The starting design is a 69-residue minibinder that lays its first and fourth helices against an archaeal MIP18 family-like domain-containing protein. All structures and binding outcomes described here are computed predictions, and none has been measured experimentally.

Target sequence: MLDVLSSWQEPHGSGTIAESGALKAMQADDDGSVRIKVTPARAHCPCCLLDLIDLRNALQKKRKISSAFIEVEGIPDVHRWTSSINE

Starting binder sequence: PAEIILIFAREFKKREPQNADLIDRLIAVVEEEGGLTREQVDRTLEGEHSPNARRVRRDFYAIINFANN

Structure prediction before any mutation:
């Protein structure tokens, strides 16, 4: 869970999502629900969207995580991004 | 939406060359039909039950949703 987030590389080479500032918030509930809030490095980048889909999938593979939700903020069309990632 | 789907699908192919054959099958559908629906993904990948095929299906569902919204 936290080891995934602490090591996840931002796709444009700025380091981890925590180091780059892309990771804005994180909440883990006792029932295994995880919600994270991110700002992608670029608003018009296919690789950013695909990377966040991969992040959600990696989180959901962890034994203690029952569900993962990634909320996008800080760019245009956040609902488009959020709904697509959590599809 | 067909143009958006193709842009994202080509990026997906670059990220996952091991899945290029499956991704190319779906790109061909987009080019032939002018778009892509979830039903067309399911039909195109029918019988493909590997972890790789599940990843391709999941990512294309996301791409379709992004293109349509």
């Amino acid at each position: 869970m936290l080891d995934v987030l602490s090591s996840w590389q931002e796709p444009h080479g700025s380091g981890t999502i925590a180091e780059s500032g892309a990771l804005k918030a994180m909440q883990a509930d006792d029932d295994g629900s995880v919600r994270i809030k991110v700002t992608p490095a670029r608003a018009h980048c296919p690789c950013c969207l695909l990377d966040l889909i991969d992040l959600r999938n990696a989180l959901q593979k962890k034994r203690k995580i029952s569900s993962a939700f990634i909320e996008v903020e800080g760019i245009p069309d956040v609902h488009r991004w959020t709904s697509s990632i959590n599809e | 939406p067909a143009e958006i789907i193709l842009i994202f699908a080509r990026e997906f192919k670059k990220r996952e060359p091991q899945n290029a054959d499956l991704i190319d099958r779906l790109i061909a559908v987009v080019e032939e039909e002018g778009g892509l629906t979830r039903e067309q993904v399911d039909r195109t990948l029918e019988g493909e039950h590997s972890p790789n095929a599940r990843r391709v299906r999941r990512d294309f569902y996301a791409i379709i949703n992004f293109a349509n919204n």

From helix 1, Phe8, Glu11 and Phe12 cover a patch formed by the target's Pro46, Cys47, Leu49 and Leu50, while Arg15 forms salt bridges with target Asp51 and Asp54. From helix 4, Phe66 rests among the target's Leu49, Arg80, Trp81 and Ser84, and Asp59 lies near the like charge of target Asp54. Each trial mutates the best binder so far, the incumbent, and is judged against it.

The first trial, Ile4Phe, leaves predicted binding essentially unchanged. The isoleucine in helix 1 only grazes target Arg80, whereas the ring reaches target His44, Cys45 and Pro46. Losses elsewhere, including binder Ile63 against target Leu50, may offset this gain, and the starting design is retained.

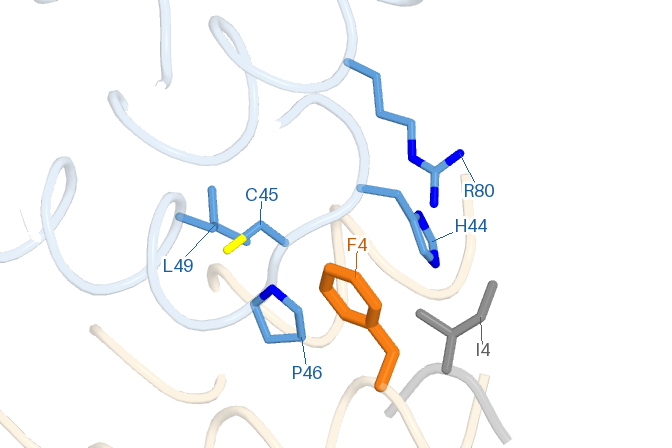
Ile4Phe beside target His44, Cys45 and Pro46, with the old side chain gray, the new one orange and target residues blue. Here and below, any dashes link polar atoms that lie close in one sampled model; the discussion ignores those that don't recur across predictions.

Phe66Thr greatly reduces predicted binding. The ring that lay against target Leu49, Arg80 and Trp81 is gone, and the binder can no longer be placed reliably. Threonine is probably too small to fill this site.

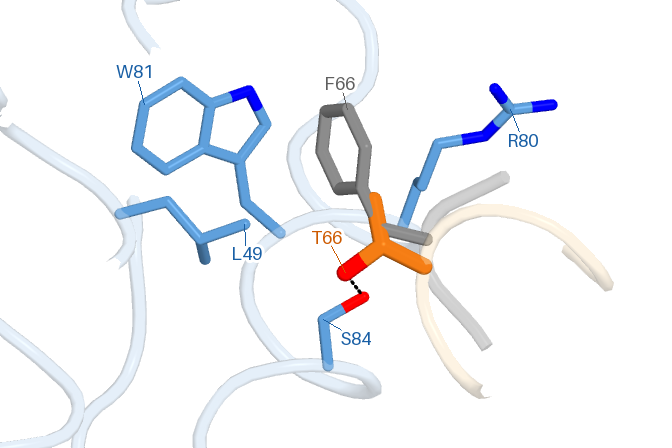
Phe66Thr with target Leu49, Arg80, Trp81 and Ser84.

With Phe66Glu+Asn69Asp, predicted binding again falls sharply, and no dependable arrangement emerges. Both positions lie by target Arg80, although the terminal Asn69 hardly touches it. Acidic groups apparently cannot replace aromatic packing, even beside an arginine, but the two effects are not separated.

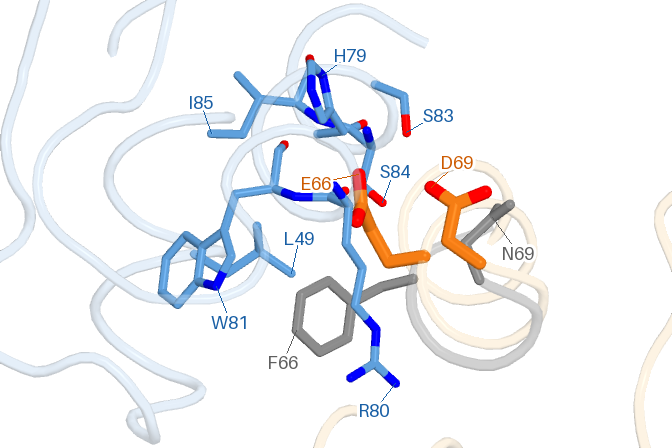
Phe66Glu+Asn69Asp overlaid on the incumbent's pose, near target Leu49, Arg80, Trp81 and Ser84.

Glu11Trp+Arg15Phe, in helix 1, causes a large reduction in predicted binding. Glu11 had fitted against target Pro46, Cys47 and Leu50, and Arg15 had paired with the target's aspartates. The variant's placement is uncertain, so crowding by the two rings and lost polar contacts are only possible explanations.

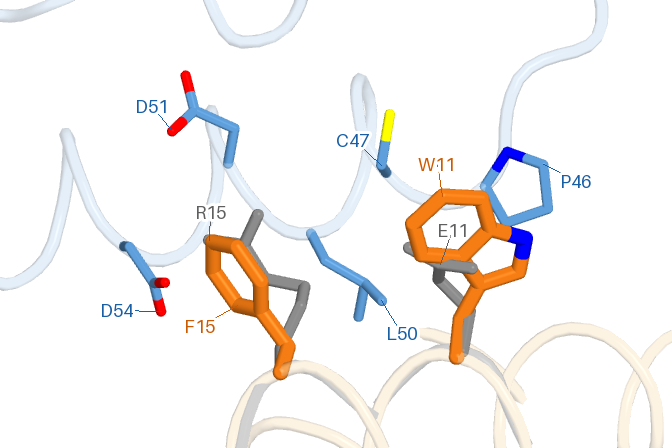
Glu11Trp+Arg15Phe overlaid on the incumbent's pose, with target Pro46, Cys47, Leu50, Asp51 and Asp54.

In helix 4, Asp59Trp+Tyr61Thr reduces predicted binding. Trp59 exchanges a repulsive charge for contact with target Pro46 and Leu50, while Thr61 gives up the tyrosine's marginal contact with target Glu87. However, binder Glu11 and Arg15 both leave target Leu50, suggesting that the bulky indole displaces existing packing.

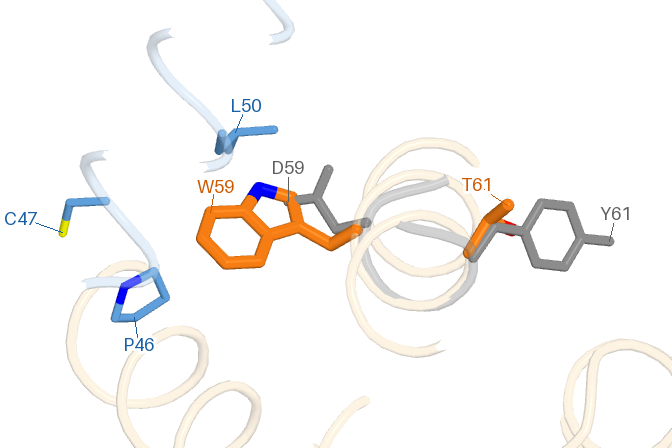
Asp59Trp+Tyr61Thr near target Pro46, Cys47 and Leu50, with the previous binder superimposed on the new pose.

Phe66Tyr improves predicted binding and becomes the incumbent. Tyrosine keeps the packing against target Leu49, Arg80, Trp81 and Ser84, along with the backbone hydrogen bonds to Arg80 and Ser84. Its hydroxyl may suit these partly polar surroundings, but the unchanged contacts do not explain the gain.

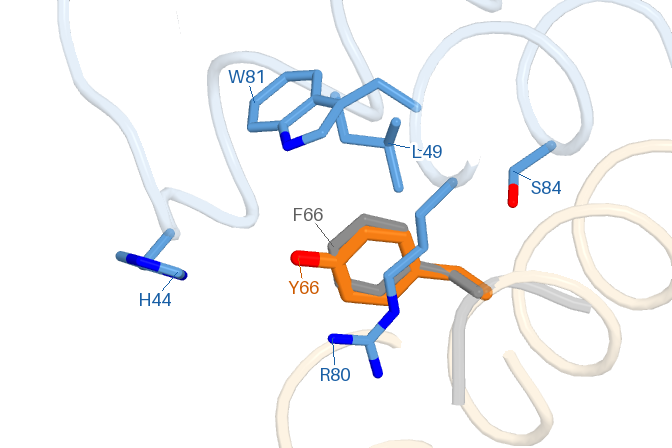
Phe66Tyr among target His44, Leu49, Arg80, Trp81 and Ser84.

Phe12Arg+Asp59Val improves predicted binding further, and both mutations are carried forward. Arg12 preserves the phenylalanine's contact with target Leu50 and adds a salt bridge to target Asp54. Val59 makes little contact but removes a negative charge near that same aspartate. Better charge complementarity is a plausible cause, though neither mutation can be credited alone.

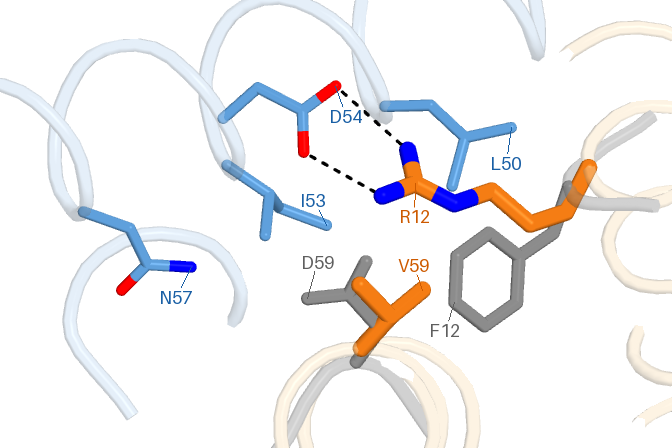
Phe12Arg+Asp59Val with target Leu50, Ile53, Asp54 and Asn57.

With Arg15Leu, predicted binding drops steeply. Leucine touches target Leu50 but cannot keep the salt bridges to Asp51 and Asp54, and binder Ala62 loses its backbone hydrogen bond to target Ser84. The cost may lie in removing polar interactions while offering no polar group in their place.

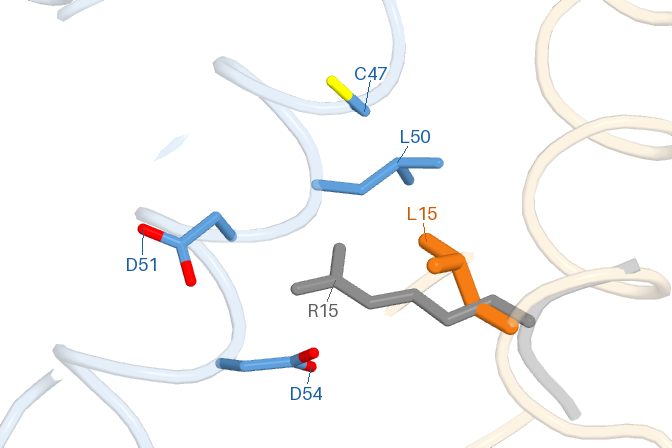
Arg15Leu beside target Cys47, Leu50, Asp51 and Asp54.

The Phe8Asn trial reduces predicted binding. The incumbent's ring spans target Pro46, Leu49 and Leu50, whereas asparagine reaches only Pro46. A small amide seems to cover this nonpolar surface less well.

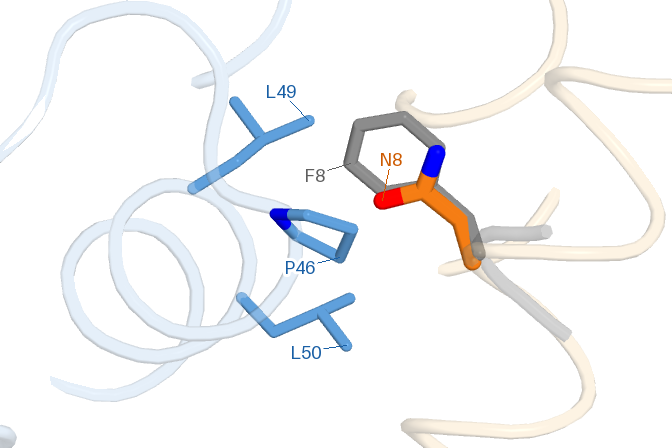
Phe8Asn with target Pro46, Leu49 and Leu50.

Tyr66Thr lowers predicted binding substantially. Without the ring against target Leu49, Arg80 and Ser84, the complex has no trustworthy geometry. This echoes Phe66Thr and suggests that a hydroxyl alone cannot stand in for tyrosine.

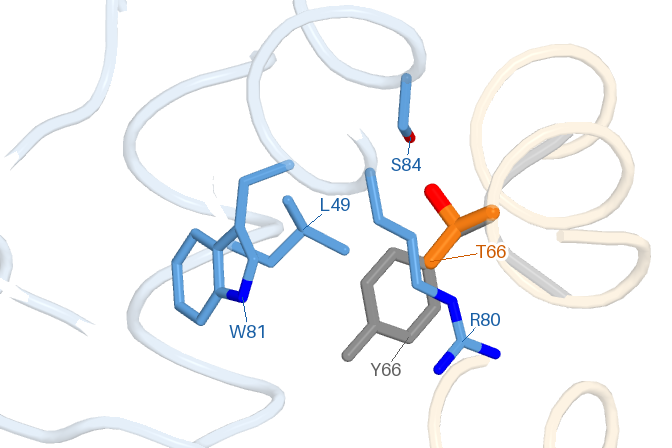
Tyr66Thr overlaid on the incumbent's pose, among target Leu49, Arg80, Trp81 and Ser84.

After Phe8Val, predicted binding is much reduced. Valine retains target Pro46 and Leu50 but misses Leu49; binder Glu11 also leaves target Pro46 and Cys47, and binder Arg15 loses its bridge to target Asp51. Since valine fares worse than asparagine, hydrophobicity alone appears insufficient, and its branched shape may sit poorly in the helix.

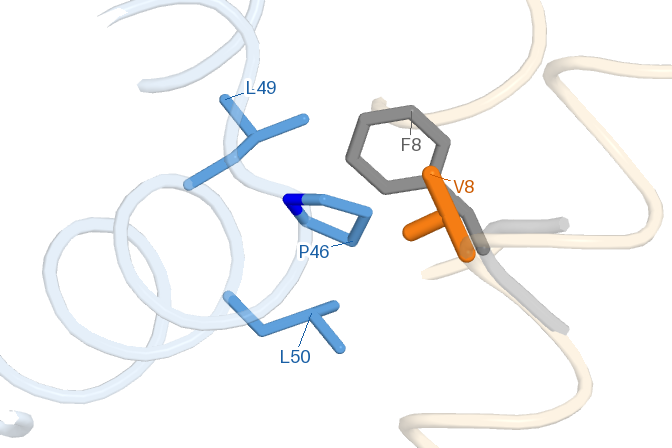
Phe8Val facing target Pro46, Leu49 and Leu50.

Ala67Leu brings a large loss of predicted binding. The alanine, next to binder Tyr66, only brushes target Arg80, yet the leucine variant cannot be placed with confidence. The contacts offer no explanation, although there may be too little room for a larger side chain.

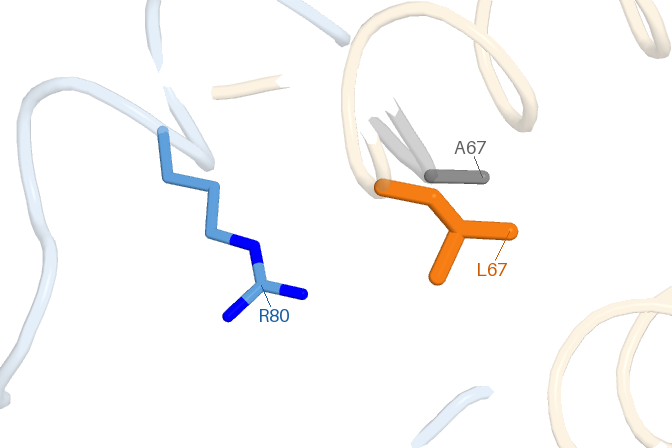
Ala67Leu near target Arg80.

Tyr66Glu severely reduces predicted binding and leaves the binder's position unresolved. Glutamate could in principle pair with target Arg80, but it lacks the broad face that tyrosine presents to that residue and Leu49. The site again appears to call for a ring.

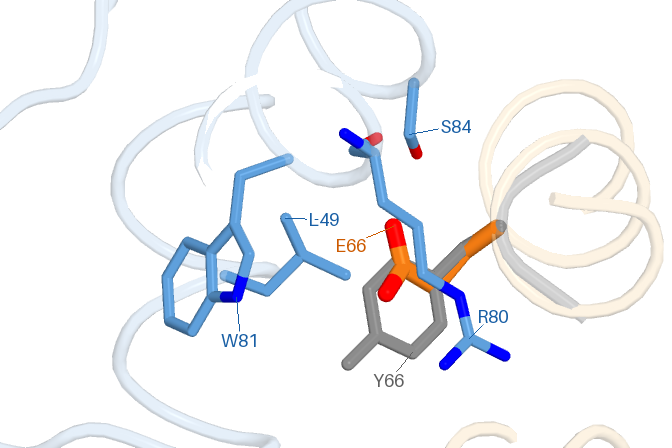
Tyr66Glu overlaid on the incumbent's pose, with target Leu49, Arg80, Trp81 and Ser84.

For Arg15His+Asn65Thr, predicted binding is greatly reduced. His15 trades the aspartate salt bridges for a hydrogen bond to target Arg42, while Thr65 stays against target Ser84 and Glu87 but loses the hydrogen bond to the latter. The binder shifts, moving its Phe8 from target Leu49 and Leu50 to His44 and Cys45. The loss cannot be assigned to either mutation.

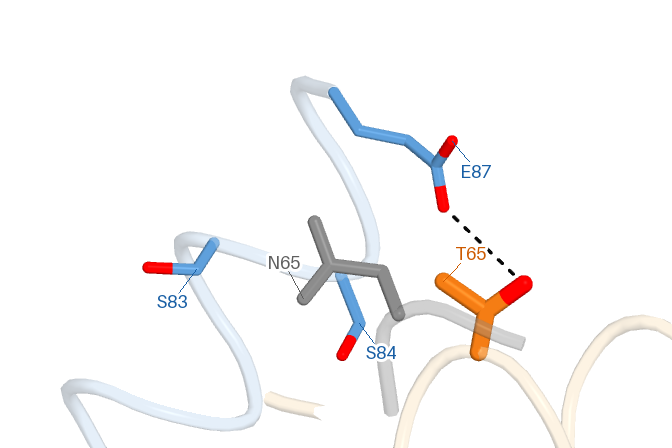
Asn65Thr beside target Ser83, Ser84 and Glu87.

Phe8Pro leaves predicted binding far below the incumbent's, with no reliable placement of the binder. Proline removes the ring that covers target Pro46, Leu49 and Leu50. It also cannot donate a backbone hydrogen bond, so it may distort helix 1.

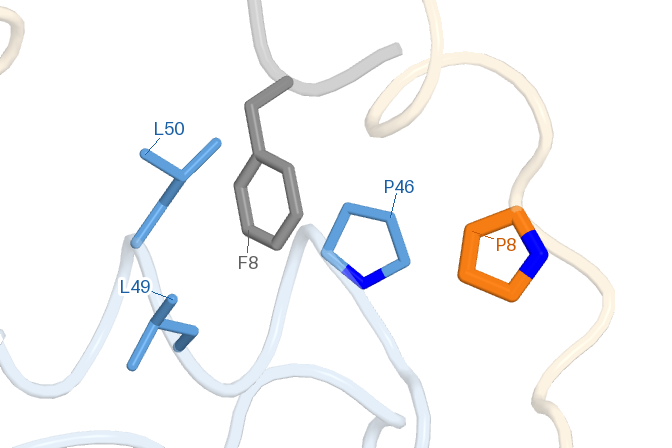
Phe8Pro overlaid on the incumbent's pose, with target Pro46, Leu49 and Leu50.

Arg15Gln improves predicted binding and gives a new incumbent. Glutamine gives up the salt bridges to target Asp51 and Asp54 and settles against Cys47. The binder moves, bringing its Ile7 and Phe8 onto target His44 as Phe8 leaves target Leu49 and Leu50. The salt bridges are therefore dispensable in the model. A flexible polar side chain may suit the new arrangement, but the histidine variant shifts similarly, so movement alone does not explain the gain.

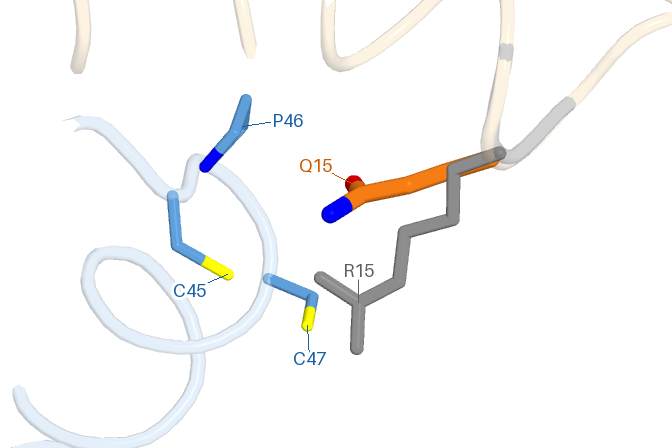
Arg15Gln near target Cys45, Pro46 and Cys47, with the previous binder superimposed on the new pose.

With Arg12Phe+Gln15Glu+Asn65Ser, predicted binding improves again, and all three mutations are kept. In the shifted incumbent, binder Arg12 rests on target Pro46 without a salt bridge, and phenylalanine preserves that nonpolar contact. Glu15 pairs with target Arg42, lies against Pro46 and Cys47, and hydrogen bonds to the Cys47 backbone. Ser65 gives up the asparagine's contacts with target Ser84 but keeps the hydrogen bond to Glu87. The glutamate's new interactions plausibly contribute, although no mutation is tested alone.

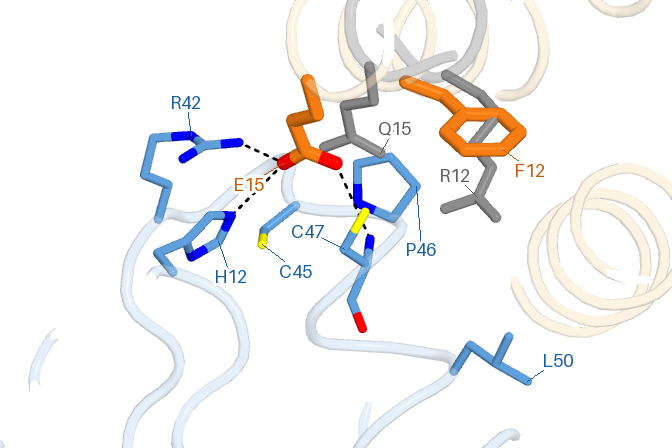
Arg12Phe+Gln15Glu near target Arg42, Cys45, Pro46 and Cys47.

This last variant is the best design overall. It differs from the start by Arg15Glu+Asp59Val+Asn65Ser+Phe66Tyr, its predicted binding is greatly improved, and its interface is modelled with confidence.

Final binder sequence: PAEIILIFAREFKKEEPQNADLIDRLIAVVEEEGGLTREQVDRTLEGEHSPNARRVRRVFYAIISYANN

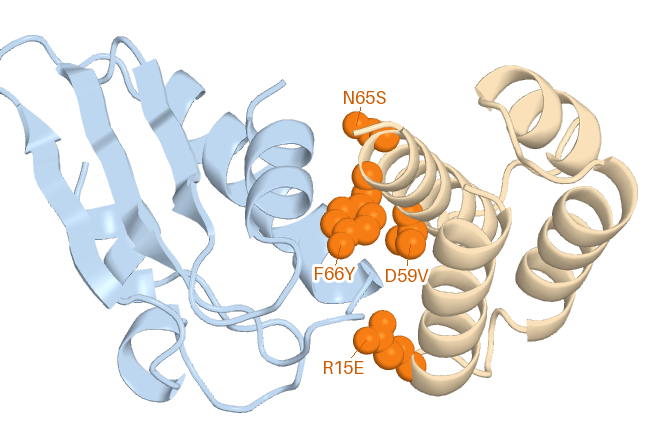
The final complex, with the target pale blue, the binder pale orange and side chains that differ from the start as orange spheres.

Against this target, the predictions favor two aromatic anchors. In the final arrangement, binder Phe8 covers target His44, Cys45, Pro46 and Trp81, while binder position 66, preferably tyrosine, lies against target Leu49, Arg80 and Trp81. Binder Glu11, Phe12, Val59 and Ile63 complete the packing around target Pro46. Binder position 15 appears to need a long, flexible polar side chain, with glutamate meeting target Arg42 in the best design. Binder Arg58 pairs with target Asp54, and binder Ser65 and Asn69 hydrogen bond to target Glu87. A modest, uncharged residue seems to suit binder position 59, though the evidence comes only from paired mutations. In the binder, the predictions disfavor losing either aromatic anchor, placing a nonpolar residue at position 15, and enlarging Ala67 to leucine.